# Tuning a minibinder against ribosomal protein L7Ae

The target is ribosomal protein L7Ae from Veillonellaceae, a member of a family of RNA-binding proteins. The site spans several helices and neighboring loops and strands, mixing small side chains with charged ones.

Target sequence: MTNDKILNLLGLAYRAGKTICGAAAAEQQIKKKSARLLFLAGDCGATNEERYLRLSTQNRIKVIRTYSKEELGRALGRSQTAIVVLTDKGFAEAVSKAVQKMD

The starting design is a helical minibinder of 85 residues: MLEEIKKELKKAVQEFKKTGKLSDEFVDFMYEYIVAIKDLISDPEFEKLDDAYEEVLDASSPEELEKRYEEFMNAVFEFIKKARQ

Folding the sequences together gives this model.
């Protein structure tokens, strides 16, 4: 558990089987209109950043940029990852509400 | 096949030196290999391939790009060869 509510929600979504991880897997979910919210690591490389911000804008998907590859990875039981998709409307809504409360 | 891989890599390295990024065309080229073999490989094999693909997209130097692209294509051909046995 962390003090970060959003990362805790991501971890919960992962344990519920409601996350898809990886650049190619994420692109497939976006193209299938199954992506509800995208975590894109703030320290990802320029190619990943440009491509997935464009895909998210074109598909009107909310993007969270505040976490590092290591932080995202830890929430999923991995060493790191640049890209995680939430496929569940409920978890995406909960994350969105948590983001709004922080700002 | 080897010559096509080398040709595409040379183009990608030239673009990377100019822009600091890979072109959409090069990224699509890699993505289409993943799509082409997705149904022939296991979920763990797909995850390994996706990790290698993501690493190419994260490259920060021409040297990293070359190494990671070679690793990605080696994985593609290893899985194709294994699937055809």
């Amino acid at each position: 558990m962390t003090n970060d509510k959003i990362l805790n929600l991501l971890g919960l979504a992962y344990r519920a089987g409601k996350t898809i991880c990886g650049a190619a897997a994420a692109e497939q979910q976006i193209k299938k209109k199954s992506a509800r919210l995208l975590f894109l690591a703030g320290d990802c490389g320029a190619t990943n950043e440009e491509r997935y911000l464009r895909l998210s804008t074109q598909n009107r998907i909310k993007v969270i940029r505040t976490y590092s590859k290591e932080e995202l990875g830890r929430a999923l039981g991995r060493s790191q990852t640049a890209i995680v998709v939430l496929t569940d409307k409920g978890f995406a809504e909960a994350v969105s509400k948590a983001v709004q409360k922080m700002d | 096949m080897l010559e096509e891989i080398k040709k595409e890599l040379k183009k990608a390295v030239q673009e990377f030196k100019k822009t600091g990024k890979l072109s959409d065309e090069f990224v699509d080229f890699m993505y289409e290999y993943i799509v082409a073999i997705k149904d022939l490989i296991s979920d763990p094999e797909f995850e390994k391939l996706d990790d290698a693909y993501e690493e190419v997209l994260d490259a920060s130097s021409p040297e990293e790009l070359e190494k990671r692209y070679e690793e990605f294509m080696n994985a593609v051909f290893e899985f194709i060869k294994k699937a055809r046995q």

Every structure and binding outcome here is computed, with no experimental measurement behind it. Each mutant is built on the running best and compared with it, and its replacements carry forward only where stated.

## The loop and the two contact helices

Modeling suggests that, upon Leu22Lys/Asp24Tyr, the binder loses a great deal of affinity. In the starting design, the binder's loop residue Leu22 rests against target Thr47 and shares a backbone hydrogen bond with it, while Asp24, on the binder's second helix, forms salt bridges with target Arg51 and Arg54. The mutant cannot be placed reliably, so its contacts are unknown. Removing an acid and adding a base near those arginines plausibly hurts, but the two effects cannot be separated.

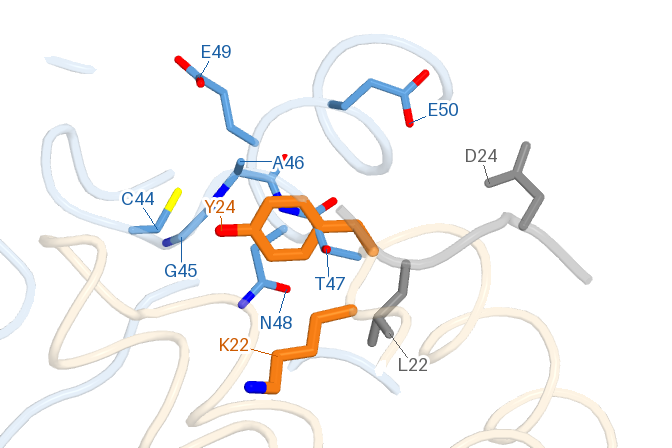
Leu22Lys/Asp24Tyr is laid onto the earlier pose near target Ala46, Thr47 and Glu50, with old side chains gray, new ones orange and target residues blue. Only one of the repeated predictions is pictured each time, with dashes for its possible hydrogen bonds; the text goes by what most predictions agree on, which may be fewer bonds.

Swap in Tyr31Phe and the design is predicted to bind about as well as the running best. Either ring, projecting from the second helix, lies against target Ala24, Glu27 and Gln28, so the hydroxyl seems dispensable in this background. The binder keeps Tyr31.

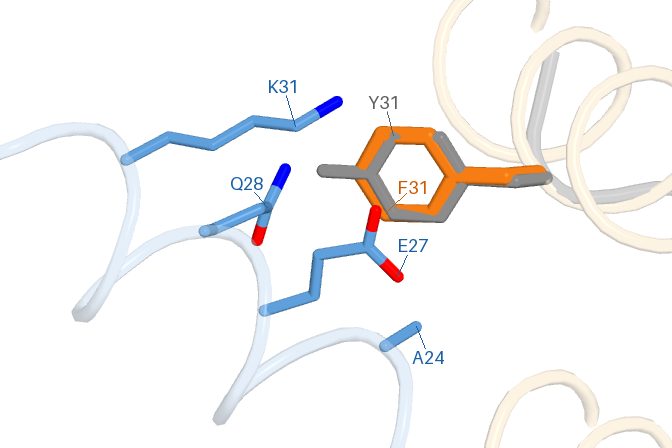
Tyr31Phe is shown with target Ala24, Glu27, Gln28 and Lys31.

Swapped into the running best, Tyr53Phe boosts predicted binding, and it is carried forward. This third-helix residue covers target Ala23 and Ala24 both before and after. Nearby, binder Glu54 gains a backbone hydrogen bond to target Asn48, and binder Leu57 now reaches target Tyr52. Alanine methyl groups offer a hydroxyl no partner, so a plain phenyl ring may settle onto them more easily.

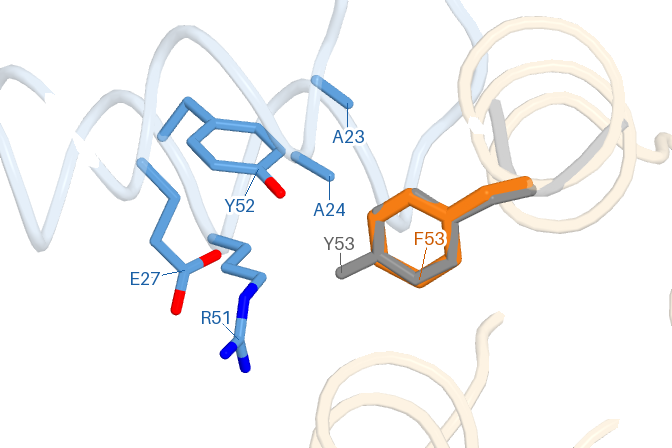
Tyr53Phe is shown with target Ala23, Ala24 and Tyr52.

With Glu47Asp/Leu57Pro in place, modeled binding stays roughly level, and neither replacement is kept. Binder Glu47 only grazes target Arg78, and the shorter aspartate has no lasting contact. Proline retains the leucine's contacts with target Thr47 and Asn48 but misses Tyr52. Since proline usually strains a helix, I would not assume this tolerance extends to other positions.

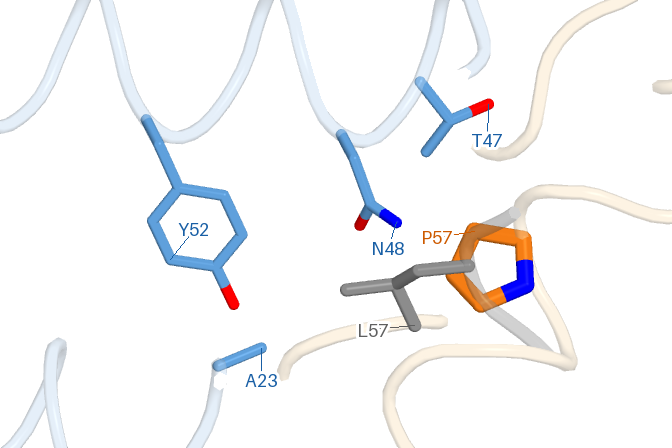
Leu57Pro appears beside target Thr47, Asn48 and Tyr52.

Leu22Val/Val27Ile yields a binder expected to grip the target less firmly than the running best. Valine preserves the loop's contacts with target Thr47, and isoleucine, on the second helix, touches that threonine as well as the original partner, target Arg51. Elsewhere, binder Lys21 loses its salt bridge to target Glu50, and binder Glu54 its backbone bond to target Asn48. The reshaped side chains may shift how the binder sits, though neither is tested alone.

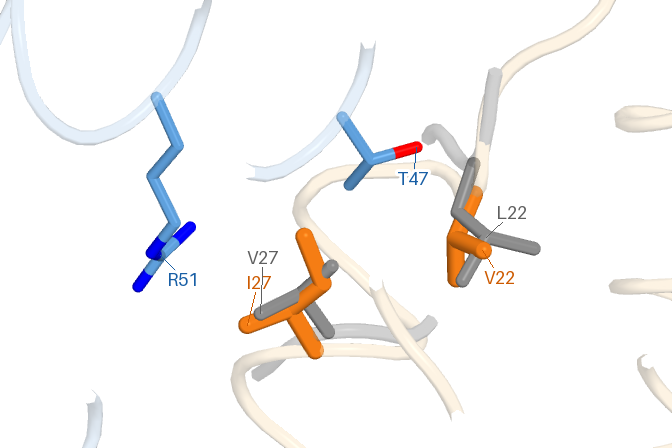
Leu22Val/Val27Ile is drawn with target Thr47 and Arg51.

Think of Lys21Phe/Pro62Val as a large downgrade to predicted binding. In the binder's loop, Lys21 lies along target Ala46, Thr47 and Glu50 and pairs with the glutamate's charge, whereas phenylalanine finds no stable partner. Binder contacts with target Ala24, Ala25 and Gln28 also drop away. Position 62, on the binder's fourth helix, has no persistent contact in either form. That makes the loop replacement the likelier cause, although an effect of Pro62Val on the fold remains possible.

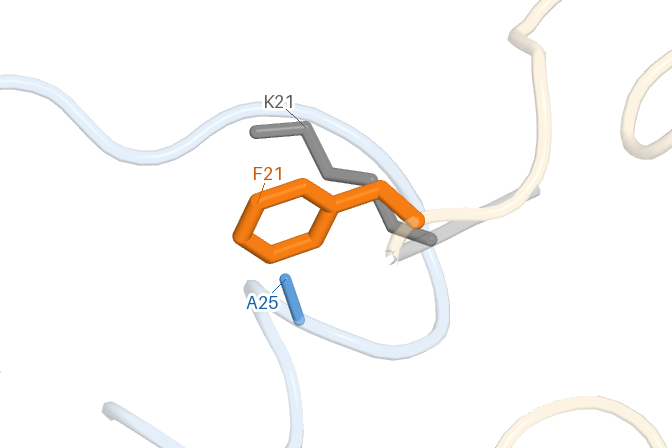
Lys21Phe is shown with target Ala25, the old binder laid onto the new pose.

## The target's alanine patch and its charged rim

Modeling suggests that, upon Tyr31Phe in the Phe53 background, the binder loses affinity. The ring now touches target Ala23, Ala24 and Glu27 and leaves Gln28. Binder Ile34 and Phe46 also come off target Ala24 and Ala25, respectively. The same replacement is neutral alongside Tyr53, which suggests that the two rings, sharing one alanine patch, influence each other's placement.

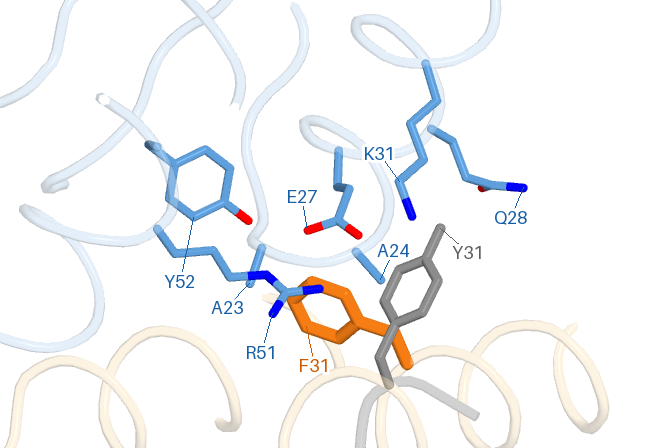
Tyr31Phe is drawn with target Ala23, Ala24, Glu27 and Gln28.

Swap in Asp50Glu/Glu54Met and the design ends up a much weaker binder in the prediction. On the third helix, binder Asp50 hydrogen bonds to the backbone of target Ala23, Ala24 and Ala25. These begin a helix, where exposed amide groups welcome a carboxylate cap. Glutamate keeps those bonds, but its extra length may displace the binder, and several aromatic contacts are lost, including binder Phe53 with target Ala24. Methionine gives up the hydrogen bonds of binder Glu54 to target Ala23, Ala82 and Asn48, and leans on target Ala23 and Ile83. This pair alone cannot assign the blame.

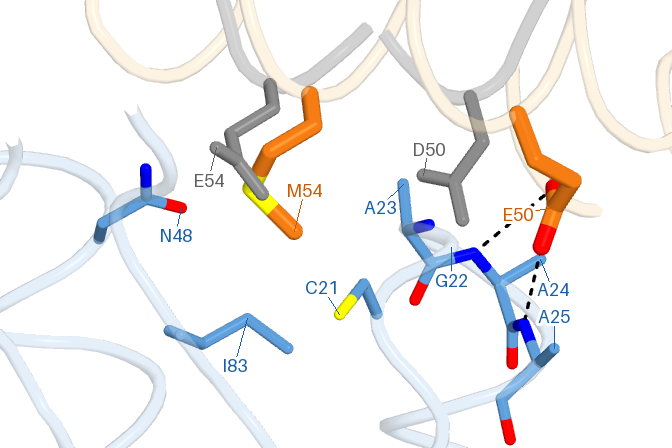
Asp50Glu/Glu54Met appears with target Gly22, Ala23, Ala24, Ala25 and Ile83.

Swapped into the running best, Phe46Glu/Asp50Leu severely impairs computed binding. No trustworthy pose emerges, so any explanation rests on the old contacts. Leucine cannot accept the capping hydrogen bonds, and glutamate puts a charge where binder Phe46 meets the nonpolar target Ala25. Either could contribute.

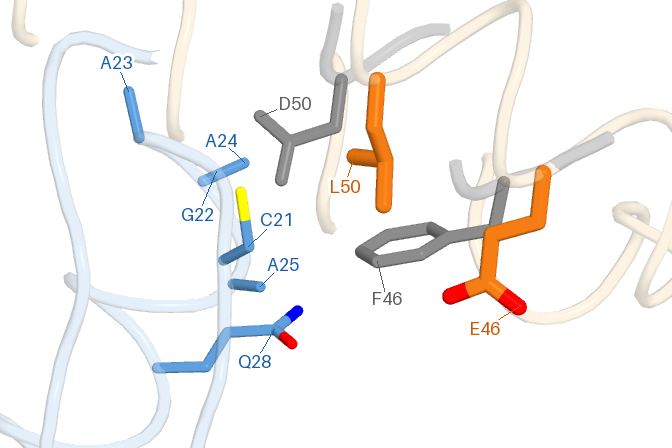
Phe46Glu/Asp50Leu is laid onto the earlier pose beside target Ala23, Ala24, Ala25 and Gln28.

With Asp28Glu/Tyr31Phe in place, predicted binding falls. Asp28, on the binder's second helix, forms a salt bridge with target Arg51 despite sitting near the like charge of target Glu27. Glutamate only brushes the arginine, suggesting that reach matters as well as charge. Binder Phe31 again trades target Gln28 for Ala23, and because that replacement is harmful by itself here, the cost of Asp28Glu is uncertain.

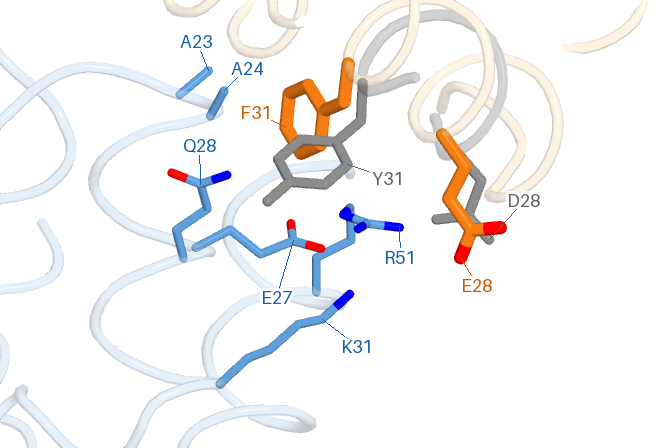
Asp28Glu/Tyr31Phe is shown with target Glu27, Gln28 and Arg51.

Asp28Tyr yields a binder that, compared with the running best, is modeled to hold the target less firmly. Tyrosine makes no lasting contact, and the bridge to target Arg51 is gone, as is the one between binder Lys21 and target Glu50. This single replacement suggests that pairing with the arginine is worth more than escaping repulsion from target Glu27.

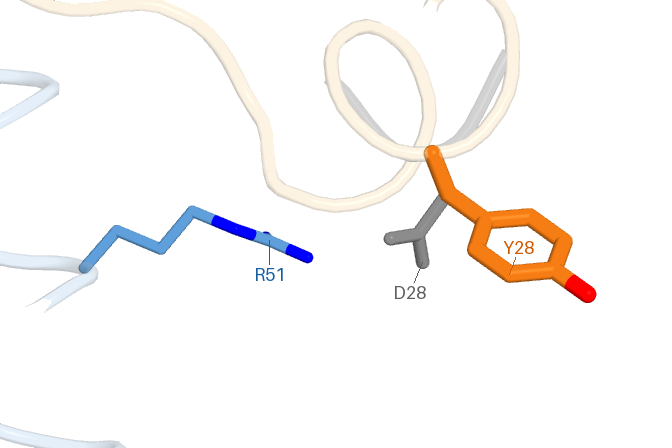
Asp28Tyr is drawn next to target Arg51.

Think of Asp50Asn/Phe53Ile as a major downgrade to expected binding. Asparagine still bonds to the backbone of target Ala24 and Ala25, but lets go of Ala23. Isoleucine hardly reaches target Ala23 and leaves Ala24, both of which the ring covers. An uncharged cap and a smaller nonpolar surface could each weaken the hold on this patch.

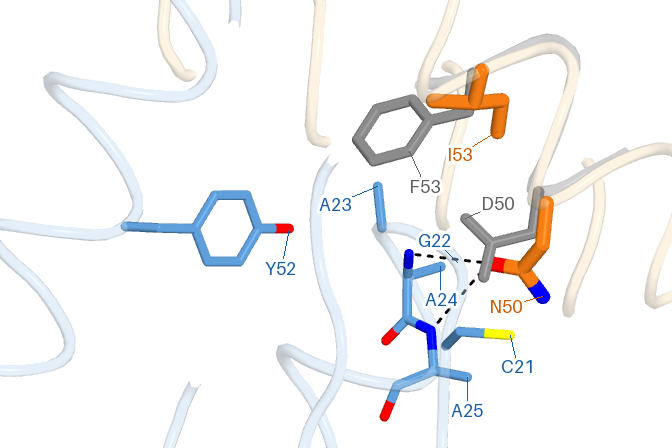
Asp50Asn/Phe53Ile appears with target Ala23, Ala24, Ala25 and Tyr52.

## The flanks and the target's strand

Modeling suggests that, upon Lys21Arg, the binder retains about the same affinity. Arginine lies against target Ala46 and Glu50, though without the lysine's salt bridge or its contact with target Thr47. That bridge therefore seems optional when a long, basic side chain remains. Lys21 stays in the running best.

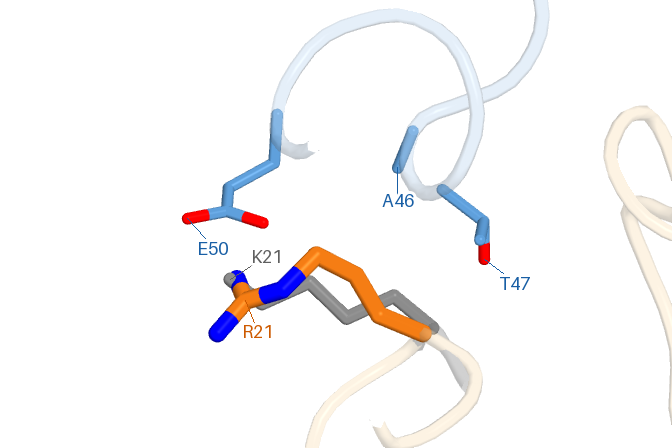
Lys21Arg is shown with target Ala46, Thr47 and Glu50.

Swap in Tyr31Asn and the design is predicted to be a weaker binder. Asparagine touches target Ala24 and hydrogen bonds to Glu27, but loses the ring's packing against target Glu27 and Gln28. Binder Glu54 also rearranges its hydrogen bonds. The new polar contact apparently does not make up for a broad aromatic surface.

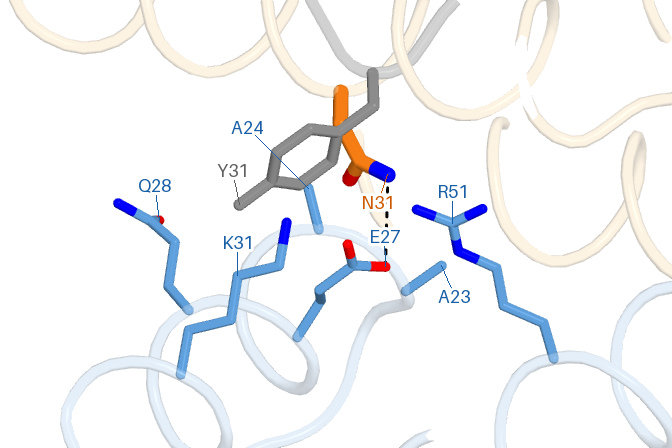
Tyr31Asn is drawn with target Ala24, Glu27 and Gln28.

Swapped into the running best, Tyr33Leu/Glu54Met boosts modeled binding, and both replacements are carried forward. Binder position 33 has no sustained target contact before or after. Methionine surrenders the glutamate's bonds to the backbone of target Ala23 and Ala82, but nestles among target Gly22, Ala23, Ala82 and Ile83 and keeps the backbone bond to Asn48. A flexible, nonpolar chain plausibly suits this surface by avoiding the cost of burying a charge, although Tyr33Leu may help indirectly. The result also casts suspicion on Asp50Glu, or on the combination, in the earlier Asp50Glu/Glu54Met mutant.

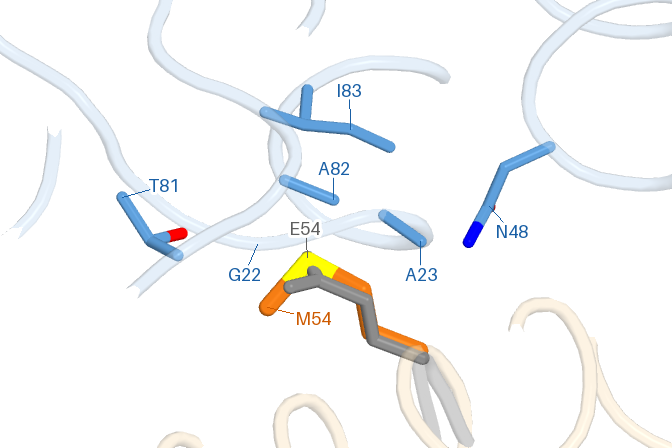
Glu54Met appears among target Gly22, Ala23, Ala82 and Ile83.

With Leu22Tyr/Asp28Ile in place, predicted binding falls sharply. Tyrosine preserves the loop's contacts with target Thr47, but isoleucine loses hold of target Arg51. Binder Asp24 also loses its bridges to target Arg51 and Arg54. The collapse of this charged cluster is a likely explanation, though the bulkier loop residue may have a part in causing it.

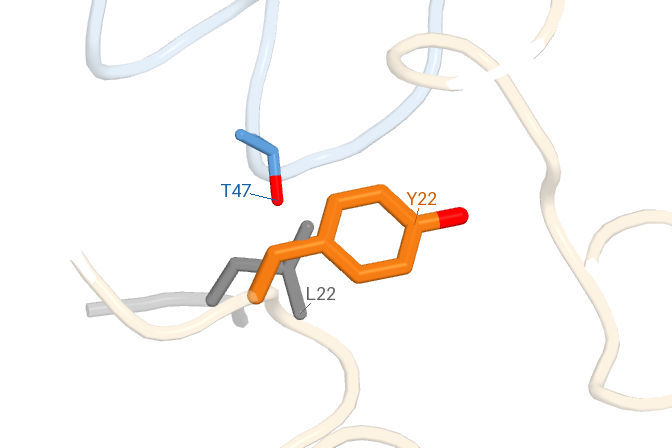
Leu22Tyr is shown beside target Thr47.

Tyr31Phe, now alongside Leu33, Phe53 and Met54, yields a binder expected to grip less firmly than the running best. Once more the ring leaves target Gln28 for Ala23. Binder Ile34 comes off target Ala24, and binder Met54 loses target Gly22 and the backbone bond to Asn48. The hydroxyl may help position the ring when Phe53 is present, but no specific hydrogen bond accounts for this.

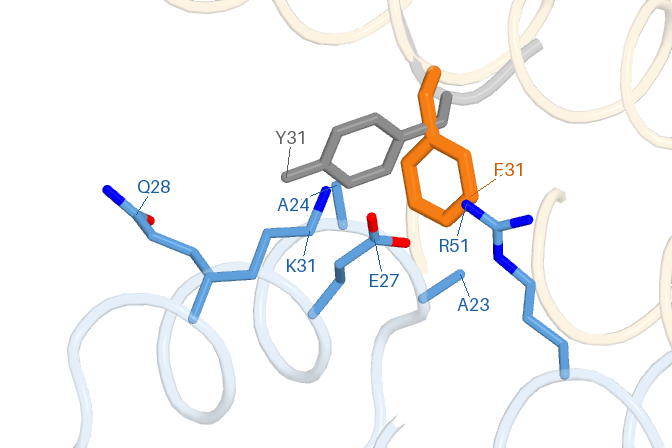
Tyr31Phe appears with target Ala23, Ala24, Glu27 and Gln28.

## The interface as a whole

The best design overall carries Tyr33Leu/Tyr53Phe/Glu54Met. It is predicted to bind better than the starting design, and its interface is modeled with confidence.

Final sequence: MLEEIKKELKKAVQEFKKTGKLSDEFVDFMYELIVAIKDLISDPEFEKLDDAFMEVLDASSPEELEKRYEEFMNAVFEFIKKARQ

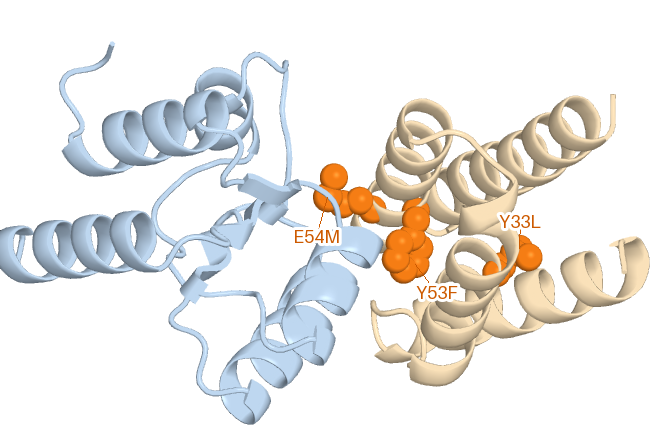
The final complex shows the target in pale blue and the binder in pale orange, with Tyr33Leu, Tyr53Phe and Glu54Met as orange spheres.

The predictions favor a binder that caps the target's alanine-rich helix with Asp50 and surrounds that cap with nonpolar surface. On the binder, that means phenylalanine at 53, tyrosine at 31 and methionine at 54, the last supported only together with Leu33. They also favor short acids at binder positions 24 and 28, facing the target's arginines, with the clearest evidence at 28. The binder's loop does well with lysine or arginine at 21 and leucine at 22. Binder Asp51 and Asp58 pair with target Arg78 and Lys69, respectively, but their importance is untested.

The predictions argue against removing the acid at binder position 28, shrinking Tyr31, or dropping its hydroxyl once Phe53 is present. Lengthening or neutralizing Asp50, putting isoleucine at 53 and placing aromatics at 21, 22 or 24 also look risky, though that evidence comes entirely from paired replacements.